The target was a muconolactone isomerase domain-containing protein from Tannerella.

Target sequence: MTEYYLLECMIPDELPDKQFVESTKALLSFSRLMKCPCRQVQGENYWLVELPADQYAFCEAINAFEAFCPLYQIAHSLQYYPVETCPIRVK

Starting nanobody, numbered sequentially rather than by an antibody scheme: EVQLLESGGGLVQPGGSLRLSCAASGRTDDIIAMAWFRQAPGKERELVSEIIDDGYTAYADSVKGRFTISRDNSKNTLYLQMNSLKPEDTAVYYCNALALYNRRSYEYWGQGTLVTVSS

A model of the two together, with the target as the first chain:
Amino acid sequence: MTEYYLLECMIPDELPDKQFVESTKALLSFSRLMKCPCRQVQGENYWLVELPADQYAFCEAINAFEAFCPLYQIAHSLQYYPVETCPIRVK
Amino acid sequence: EVQLLESGGGLVQPGGSLRLSCAASGRTDDIIAMAWFRQAPGKERELVSEIIDDGYTAYADSVKGRFTISRDNSKNTLYLQMNSLKPEDTAVYYCNALALYNRRSYEYWGQGTLVTVSS
């Protein structure tokens, strides 16, 4: 059974509006560059980024997001989901 | 609120070209990203191409080199130039927009335009 790790990314509400928009755009473009689809949780100020299942690709993505997130003041944490409960499985 | 209206679909022979348009209206200043998706009969909807307001563009591997996404300087119209069309490209094509308002994202969809590639 395939299981999903999602990276929760939060853009702080205390950022000025311009910086908040800039961080949002950067997260979208970086997630696409890394081929890690993301979407914002409805009604919440955080994004769920789908990480690769391949162990090597997973580590590469985690390292990339660890370097990326501080540049835009994005907080992040790793979350684990079984396949049946994955919130971003199909769009 | 954003409304999206696709046009430009039709019947075309393999190797042919089509240009899809998506006219956006309403609160278009809040749009930060737009995309084209497609759904073939019996298949799940898939991302074809996307463009983000910071200049980033991306394409599905199956369409790279054949399709080009672009946006009008007025920012109200999204285009998809489709060249070297194949039967596998047959699908309903949907325009998608992501708007950022009051620090929350909102996703909008058009009703779709049918592209049929058949000899």
């Amino acid at each position: 059974m395939t299981e999903y790790y999602l990276l929760e990314c939060m853009i702080p509400d205390e950022l000025p509006d311009k910086q908040f928009v800039e961080s949002t755009k950067a997260l979208l473009s970086f997630s696409r560059l890394m081929k890690c689809p993301c979407r914002q949780v409805q009604g919440e100020n955080y994004w769920l980024v789908e990480l690769p299942a391949d162990q090597y690709a997973f580590c590469e993505a985690i390292n990339a997001f660890e370097a990326f997130c501080p540049l835009y003041q994005i907080a992040h944490s790793l979350q684990y989901y079984p396949v049946e409960t994955c919130p971003i499985r199909v769009k | 609120e954003v409304q999206l209206l696709e046009s430009g679909g039709g019947l075309v022979q393999p190797g042919g070209s089509l240009r899809l348009s998506c006219a956006a209206s309403g609160r278009t200043d809040d749009i930060i990203a737009m995309a084209w998706f497609r759904q073939a009969p019996g298949k799940e909807r898939e991302l074809v191409s996307e463009i983000i307001d910071d200049g980033y563009t991306a394409y599905a591997d199956s369409v790279k080199g054949r399709f080009t996404i672009s946006r009008d300087n007025s920012k109200n119209t999204l285009y998809l130039q489709m060249n070297s069309l194949k039967p596998e490209d047959t699908a309903v094509y949907y325009c998608n927009a992501l708007a950022l308002y009051n620090r929350r994202s909102y996703e909008y969809w058009g009703q779709g335009t049918l592209v049929t590639v058949s000899s």

All structures and effects described here were computed, and none was measured experimentally.

The first variant was I52V+S105W. In the starting binder, I52 in CDR2 lay against target L28 and S29, while S105 in CDR3 hydrogen-bonded to target Q40 and touched W47. The pair was predicted to be damaging, so the starting design remained the parent. No reliable pose emerged. Tryptophan may have been too large for the space beside target W47, though shortening I52 could also have cost packing.

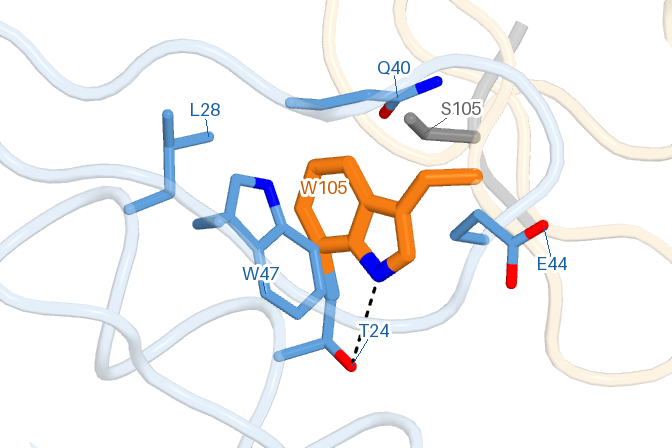
S105W near target Q40, E44 and W47, with the old side chain in gray, the new one in orange and target residues in blue. In every panel, a dashed line is a polar contact in that particular model; the text goes by what most predictions agree on, which may be fewer bonds.

I32F+R104K changed a CDR1 isoleucine resting on target K25 and L28 and a CDR3 arginine touching target N45. These substitutions were predicted to be tolerated, without a gain, and were not kept. F32 reached the same helical residues, while K104 only grazed target Q40. The binder shifted, gaining contacts with target R32 and losing some CDR2 packing, changes that may have cancelled out.

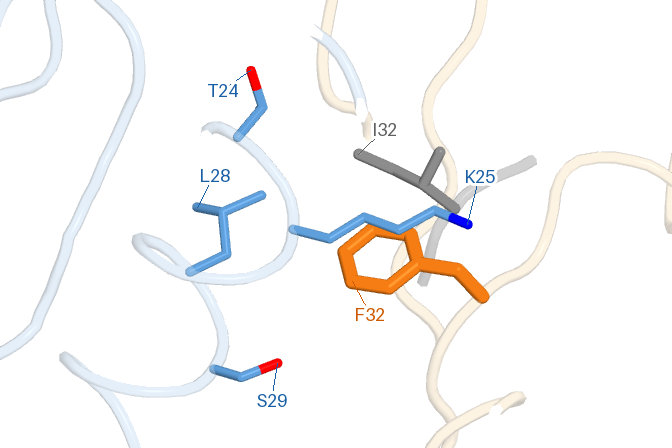
I32F beside target T24, K25, L28 and S29.

R103M+R104Y replaced two adjacent CDR3 arginines. R103 had formed a salt bridge with target D17, hydrogen-bonded to the backbone of D13 and L15 and leaned on F20; R104 had touched target N45. The prediction was that this was severely damaging, and the binder could not be placed with confidence. Methionine cannot supply those polar bonds, a plausible cause that could not be separated from the effect of Y104.

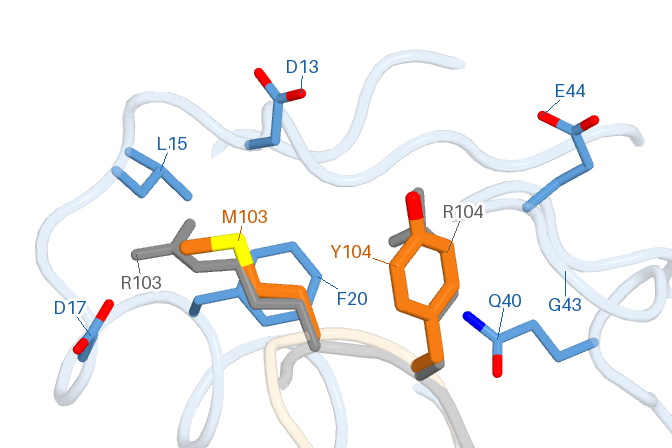
R103M+R104Y with target D13, L15, D17, F20, G43 and E44.

In CDR2, D53I+G55R removed an aspartate salt-bridged to target K25 and replaced a glycine that had no consistent contact. This variant was predicted to be advantageous and became the parent. I53 hydrogen-bonded to target K25 through its backbone, and R55 paired with target E22 while lying along K25 and A26. Binder D54 lost its bond to target S29. The arginine's reach along the helix may have outweighed the losses, but neither substitution was tested alone.

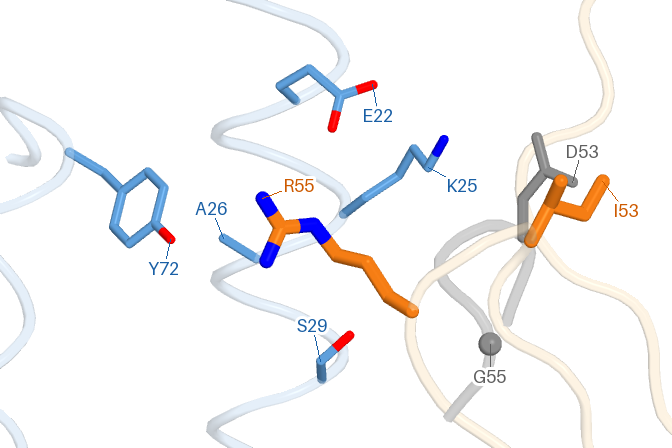
D53I+G55R beside target E22, K25, A26, S29 and Y72.

Next came L98R+S105G in CDR3, where L98 had touched target L28 and S105 had bonded to target Q40 and rested against Q40 and W47. Predicted to be strongly advantageous, both substitutions joined D53I+G55R in the new parent. R98 kept the L28 contact and hydrogen-bonded to the backbone of target C38, despite the nearby positive charge of target R32. G105 kept a backbone bond to Q40 and added main-chain bonds with target G43 and E44. Losing the side chain probably let the two loops approach more closely, although the arginine's new bond could have mattered as much.

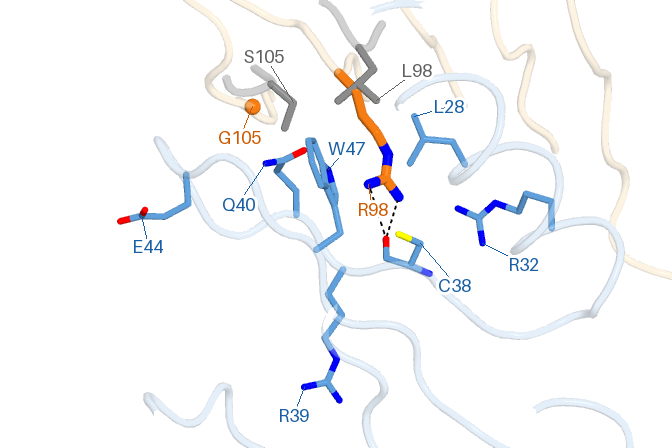
L98R+S105G among target L28, R32, C38, Q40, E44 and W47.

Y106D+E107G altered the following two binder positions. Y106 had lain against target G43, and E107 had touched target Q40 and made a backbone hydrogen bond to Q42. The result was predicted to be highly damaging, and the parent stayed. There was no dependable pose to inspect, but removing the ring and adding a flexible glycine may have loosened this stretch of CDR3.

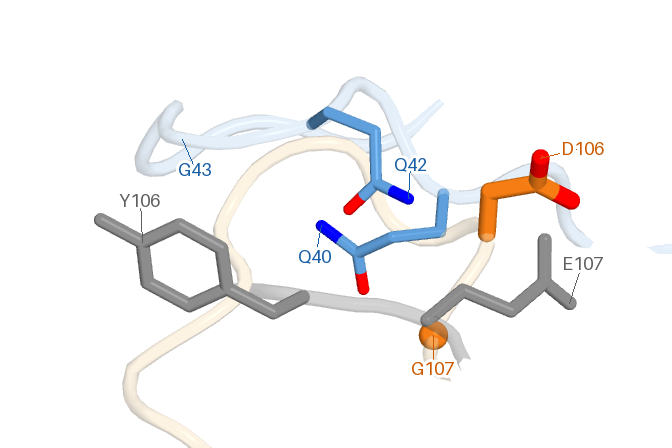
Y106D+E107G laid onto the parent's pose, with target Q40, Q42 and G43.

E50N+R103D changed binder E50, which paired with target R32, and binder R103, which paired with target D17 and contacted D13, L15 and F20. This combination was predicted to be very damaging and gave no convincing complex. Asparagine cannot make a salt bridge, and aspartate at 103 would face an acidic loop, so poorer charge matching at either site was a likely cause.

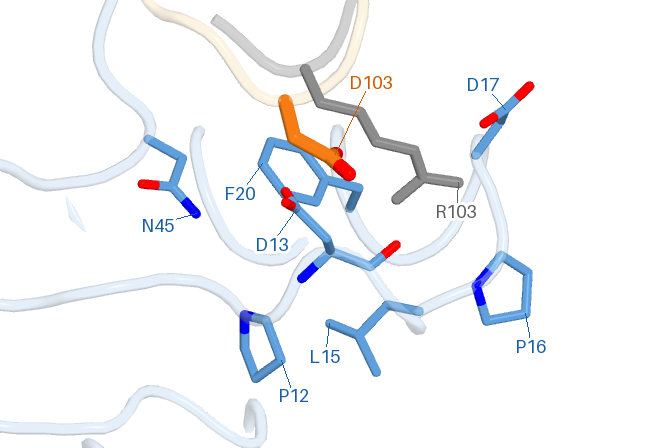
R103D laid onto the parent's pose, near target D13, L15, D17 and F20.

I32L+Y106L put leucines where the binder had met target T24, K25 and L28 through I32, and target G43 through Y106. The calculation predicted a strongly damaging effect. L32 retained the same partners, while L106 touched target Q42 and made a backbone bond to Q40. Binder G105 lost its own bond to Q40, and binder L100 lost contact with target W47. This suggested a rearranged CDR3, without clearing L32 of blame.

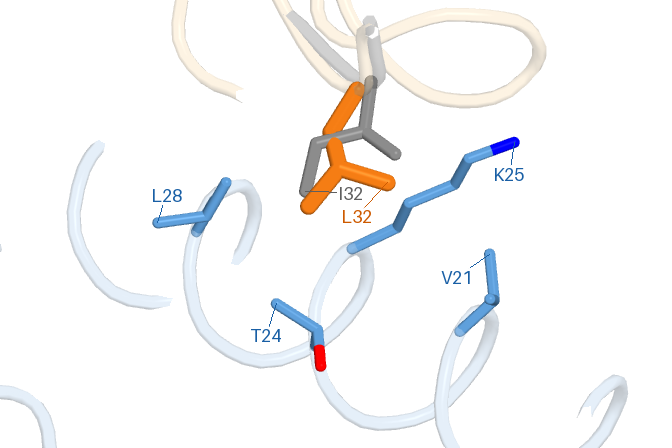
I32L beside target V21, T24, K25 and L28.

G105N+Y106S replaced the glycine bonded to target Q40, G43 and E44, together with the tyrosine over G43. It was predicted to be markedly damaging. N105 kept the Q40 bond and touched target W47 but lacked the main-chain pairing with G43 and E44, and S106 found no lasting partner. Binder R98 also let go of target C38, as though CDR3 no longer seated closely.

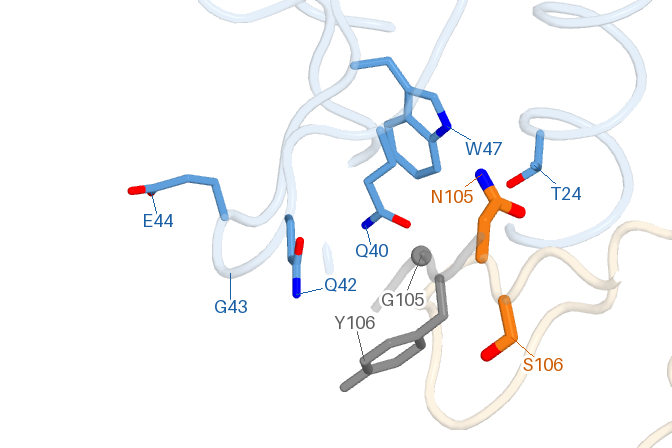
G105N+Y106S with target Q40, Q42, G43, E44 and W47.

I32L+G105N recombined two of those substitutions, changing the binder's contact with target T24, K25 and L28 and its glycine against the Q40 to E44 loop. Even with Y106 intact, the variant was predicted to be severely damaging. L32 touched only T24. N105 preserved the main-chain pairing, bonded to the backbone of target E44 and Y46, and lay against Q40 and W47, while binder L100 lost W47. The added hydrogen bonds apparently did not repay the lost packing.

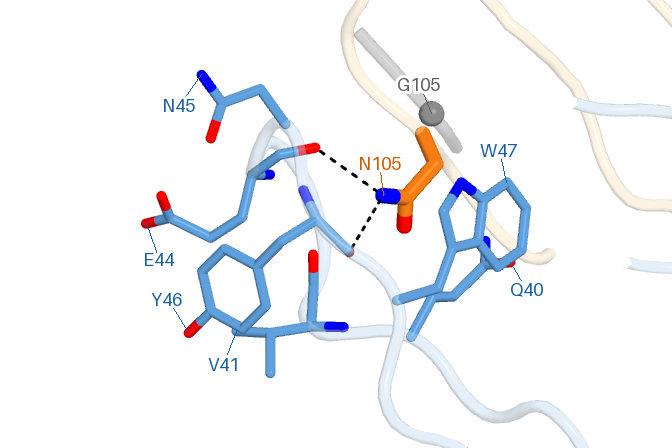
G105N among target Q40, E44, N45, Y46 and W47.

Y56N+G105L exchanged the CDR2 tyrosine covering target S29, R32 and L33, and the glycine bonded to target Q40, G43 and E44. The predicted effect was highly damaging. N56 offered only a hydrogen bond to S29. L105 kept the Q40 bond and reached target W47, but the pairing with G43 and E44 disappeared. Reduced coverage of the helix and added bulk against the loop could both have contributed.

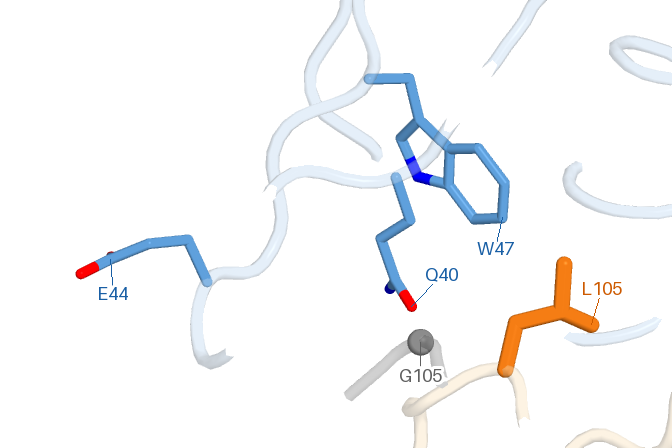
G105L beside target Q40, E44 and W47.

Y56L+Y106P removed two binder tyrosines, the first from target S29, R32 and L33 and the second from target G43. Together they were predicted to be very damaging, and the placement of the binder was uncertain. Leucine lacks the ring's broad face, and proline may have distorted the backbone next to binder G105.

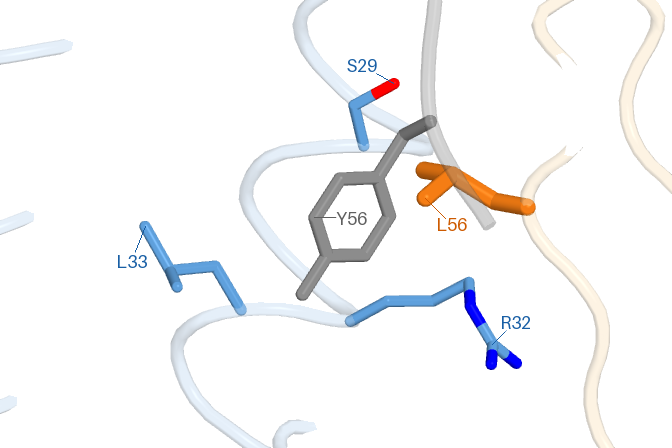
Y56L beside target S29, R32 and L33.

I53D+R103Y restored the original aspartate where I53 had made a backbone bond to target K25, and replaced the arginine engaging target D13, L15, D17 and F20. This variant was predicted to be tolerated, but it did not displace the parent. D53 regained its salt bridge with K25 while sitting near the acidic target E22, and binder R55 lost its packing along the helix. Y103 lay against D13, D17 and F20 and hydrogen-bonded to L15 and D17, while binder R104 formed a salt bridge with D13. Tyrosine, being large and able to donate a hydrogen bond, seemed to cover much of the arginine's role.

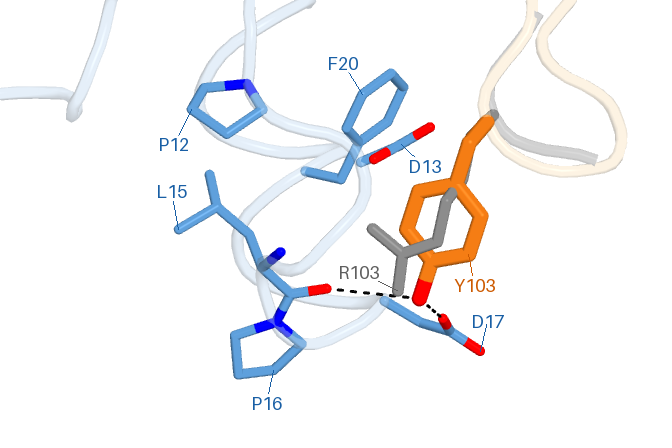
R103Y among target P12, D13, L15, P16, D17 and F20.

In L100R+E107G, the binder leucine had nestled among target F20, V21, T24 and W47, and the glutamate had contacted target Q40 and Q42. Their replacement was predicted to be severely damaging and left no trustworthy pose. Burying a charge in that largely hydrophobic patch would probably be costly, although E107G had also appeared in an earlier damaging pair.

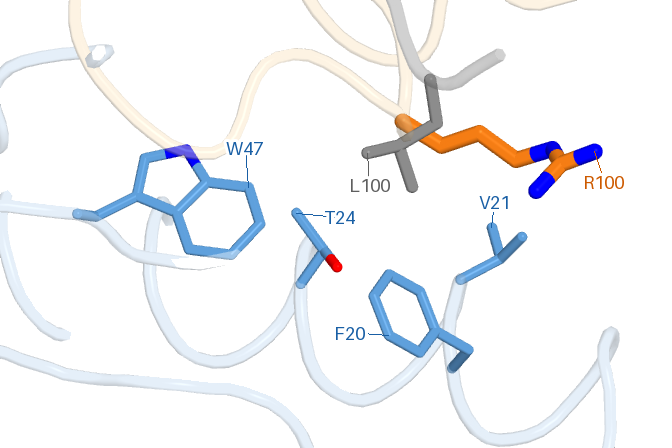
L100R laid onto the parent's pose, with target F20, V21, T24 and W47.

E50Q+L100F neutralized the binder's partner for target R32 and enlarged the leucine facing target F20, V21, T24 and W47. A strongly damaging effect was predicted, with no well-defined complex. Phenylalanine is hydrophobic but may have fitted the patch poorly, or the missing salt bridge may have been responsible.

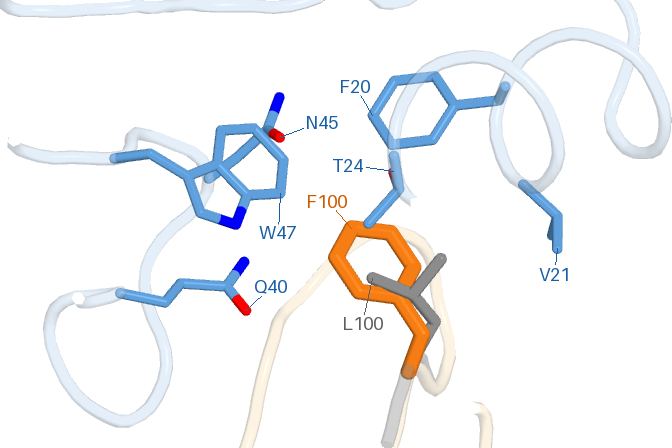
L100F among target F20, V21, T24, Q40, N45 and W47.

I53Y+G105H placed rings at two binder positions that had bonded through their backbones, 53 to target K25 and 105 to target Q40, G43 and E44. The pair was predicted to be highly damaging. Y53 scarcely reached K25. H105 kept the Q40 bond, touched target N45, Y46 and W47 and hydrogen-bonded to W47, but gave up the main-chain pairing. Side-chain contacts here again appeared to be a poor exchange for glycine's close fit.

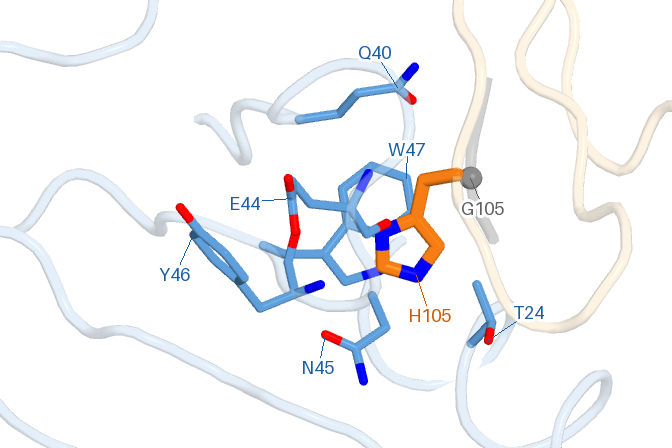
G105H among target Q40, E44, N45, Y46 and W47.

A33S+Y106Q changed a CDR1 alanine that just brushed target L28 and the tyrosine on target G43. It was predicted to be very damaging. S33 remained marginal, and Q106 hydrogen-bonded to target Q42 and, through its backbone, to Q40. Binder I32 lost target T24 and binder L100 lost target W47, so the tyrosine may have helped to position residues beyond its own contact.

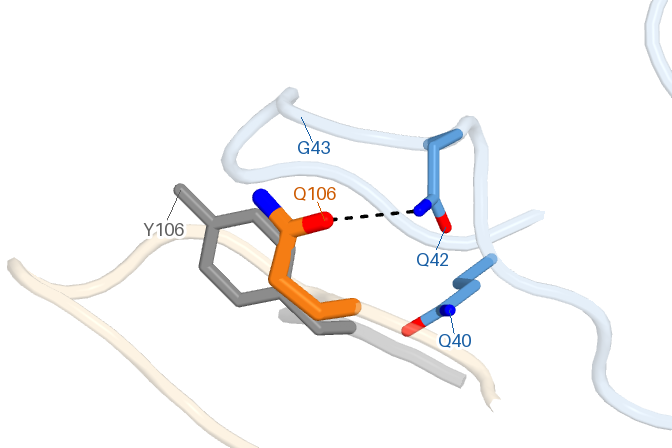
Y106Q beside target Q40, Q42 and G43.

L100F+R103Y introduced aromatics in place of the leucine on target F20, V21, T24 and W47 and the arginine on the target's D13 to D17 loop. The outcome was predicted to be severely damaging, and no reliable arrangement was found. Since R103Y had been tolerated alongside I53D, suspicion fell mainly on L100F, though the two rings might also have crowded each other near target F20.

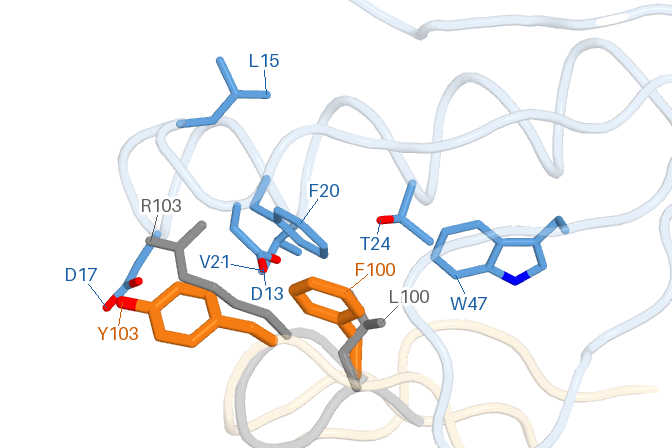
L100F+R103Y laid onto the parent's pose, with target D13, D17, F20, V21, T24 and W47.

Y56K+Y106Q replaced the binder tyrosine on target S29, R32 and L33 and the one on target G43. These substitutions were predicted to be strongly damaging. K56 made no persistent contact, Q106 only skimmed the target loop, and binder R55 lost target S29 and Y72. Loss of aromatic packing was a likely cause, perhaps compounded by placing lysine near target R32.

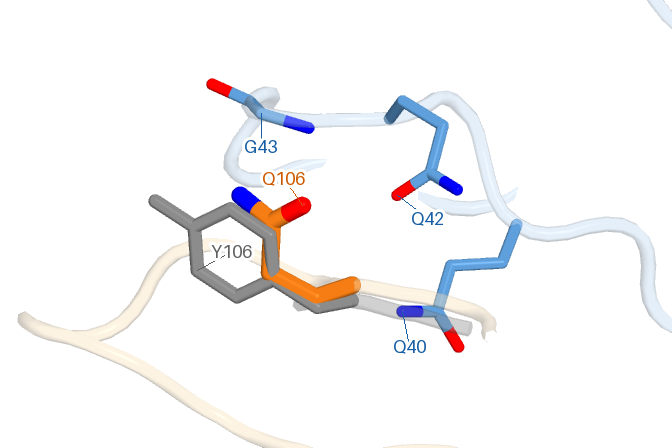
Y106Q with target Q40, Q42 and G43.

The best design overall was D53I+G55R+L98R+S105G, which had a confidently modelled interface and was predicted to be far better than the starting nanobody.

Final sequence: EVQLLESGGGLVQPGGSLRLSCAASGRTDDIIAMAWFRQAPGKERELVSEIIIDRYTAYADSVKGRFTISRDNSKNTLYLQMNSLKPEDTAVYYCNARALYNRRGYEYWGQGTLVTVSS

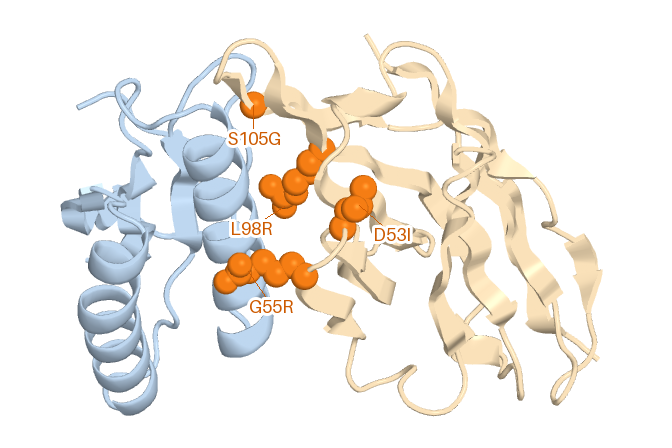
The final complex, with the target in pale blue, the binder in pale orange and side chains that differ from the start as orange spheres.

Taken together, the predictions favored a binder that covered the target helix from F20 to L33 and fitted CDR3 closely against the neighboring loops. Glycine suited binder position 105, where its backbone met target Q40, G43 and E44, and it arrived with an arginine at 98 that reached the backbone of target C38. Position 100 favored leucine against target F20, V21, T24 and W47. Position 103 favored a large hydrogen-bond donor for the target's acidic D13 to D17 loop, either arginine or, in one pairing, tyrosine. Along the helix, the preferred binder had isoleucine at 32 and 52 over target K25 and L28, arginine at 55 along K25 to S29, tyrosine at 56 over S29, R32 and L33, and glutamate at 50 opposite R32. Position 53 appeared less demanding.

The predictions argued against bulk at binder position 105, a charge or ring at 100, methionine or aspartate at 103, and the loss of E50, Y56, Y106 or E107. Because substitutions always came in pairs, these preferences remained inferences, best supported at 105 and 106, where many different replacements pointed the same way. New side-chain hydrogen bonds generally did not compensate when existing packing or main-chain pairing was lost.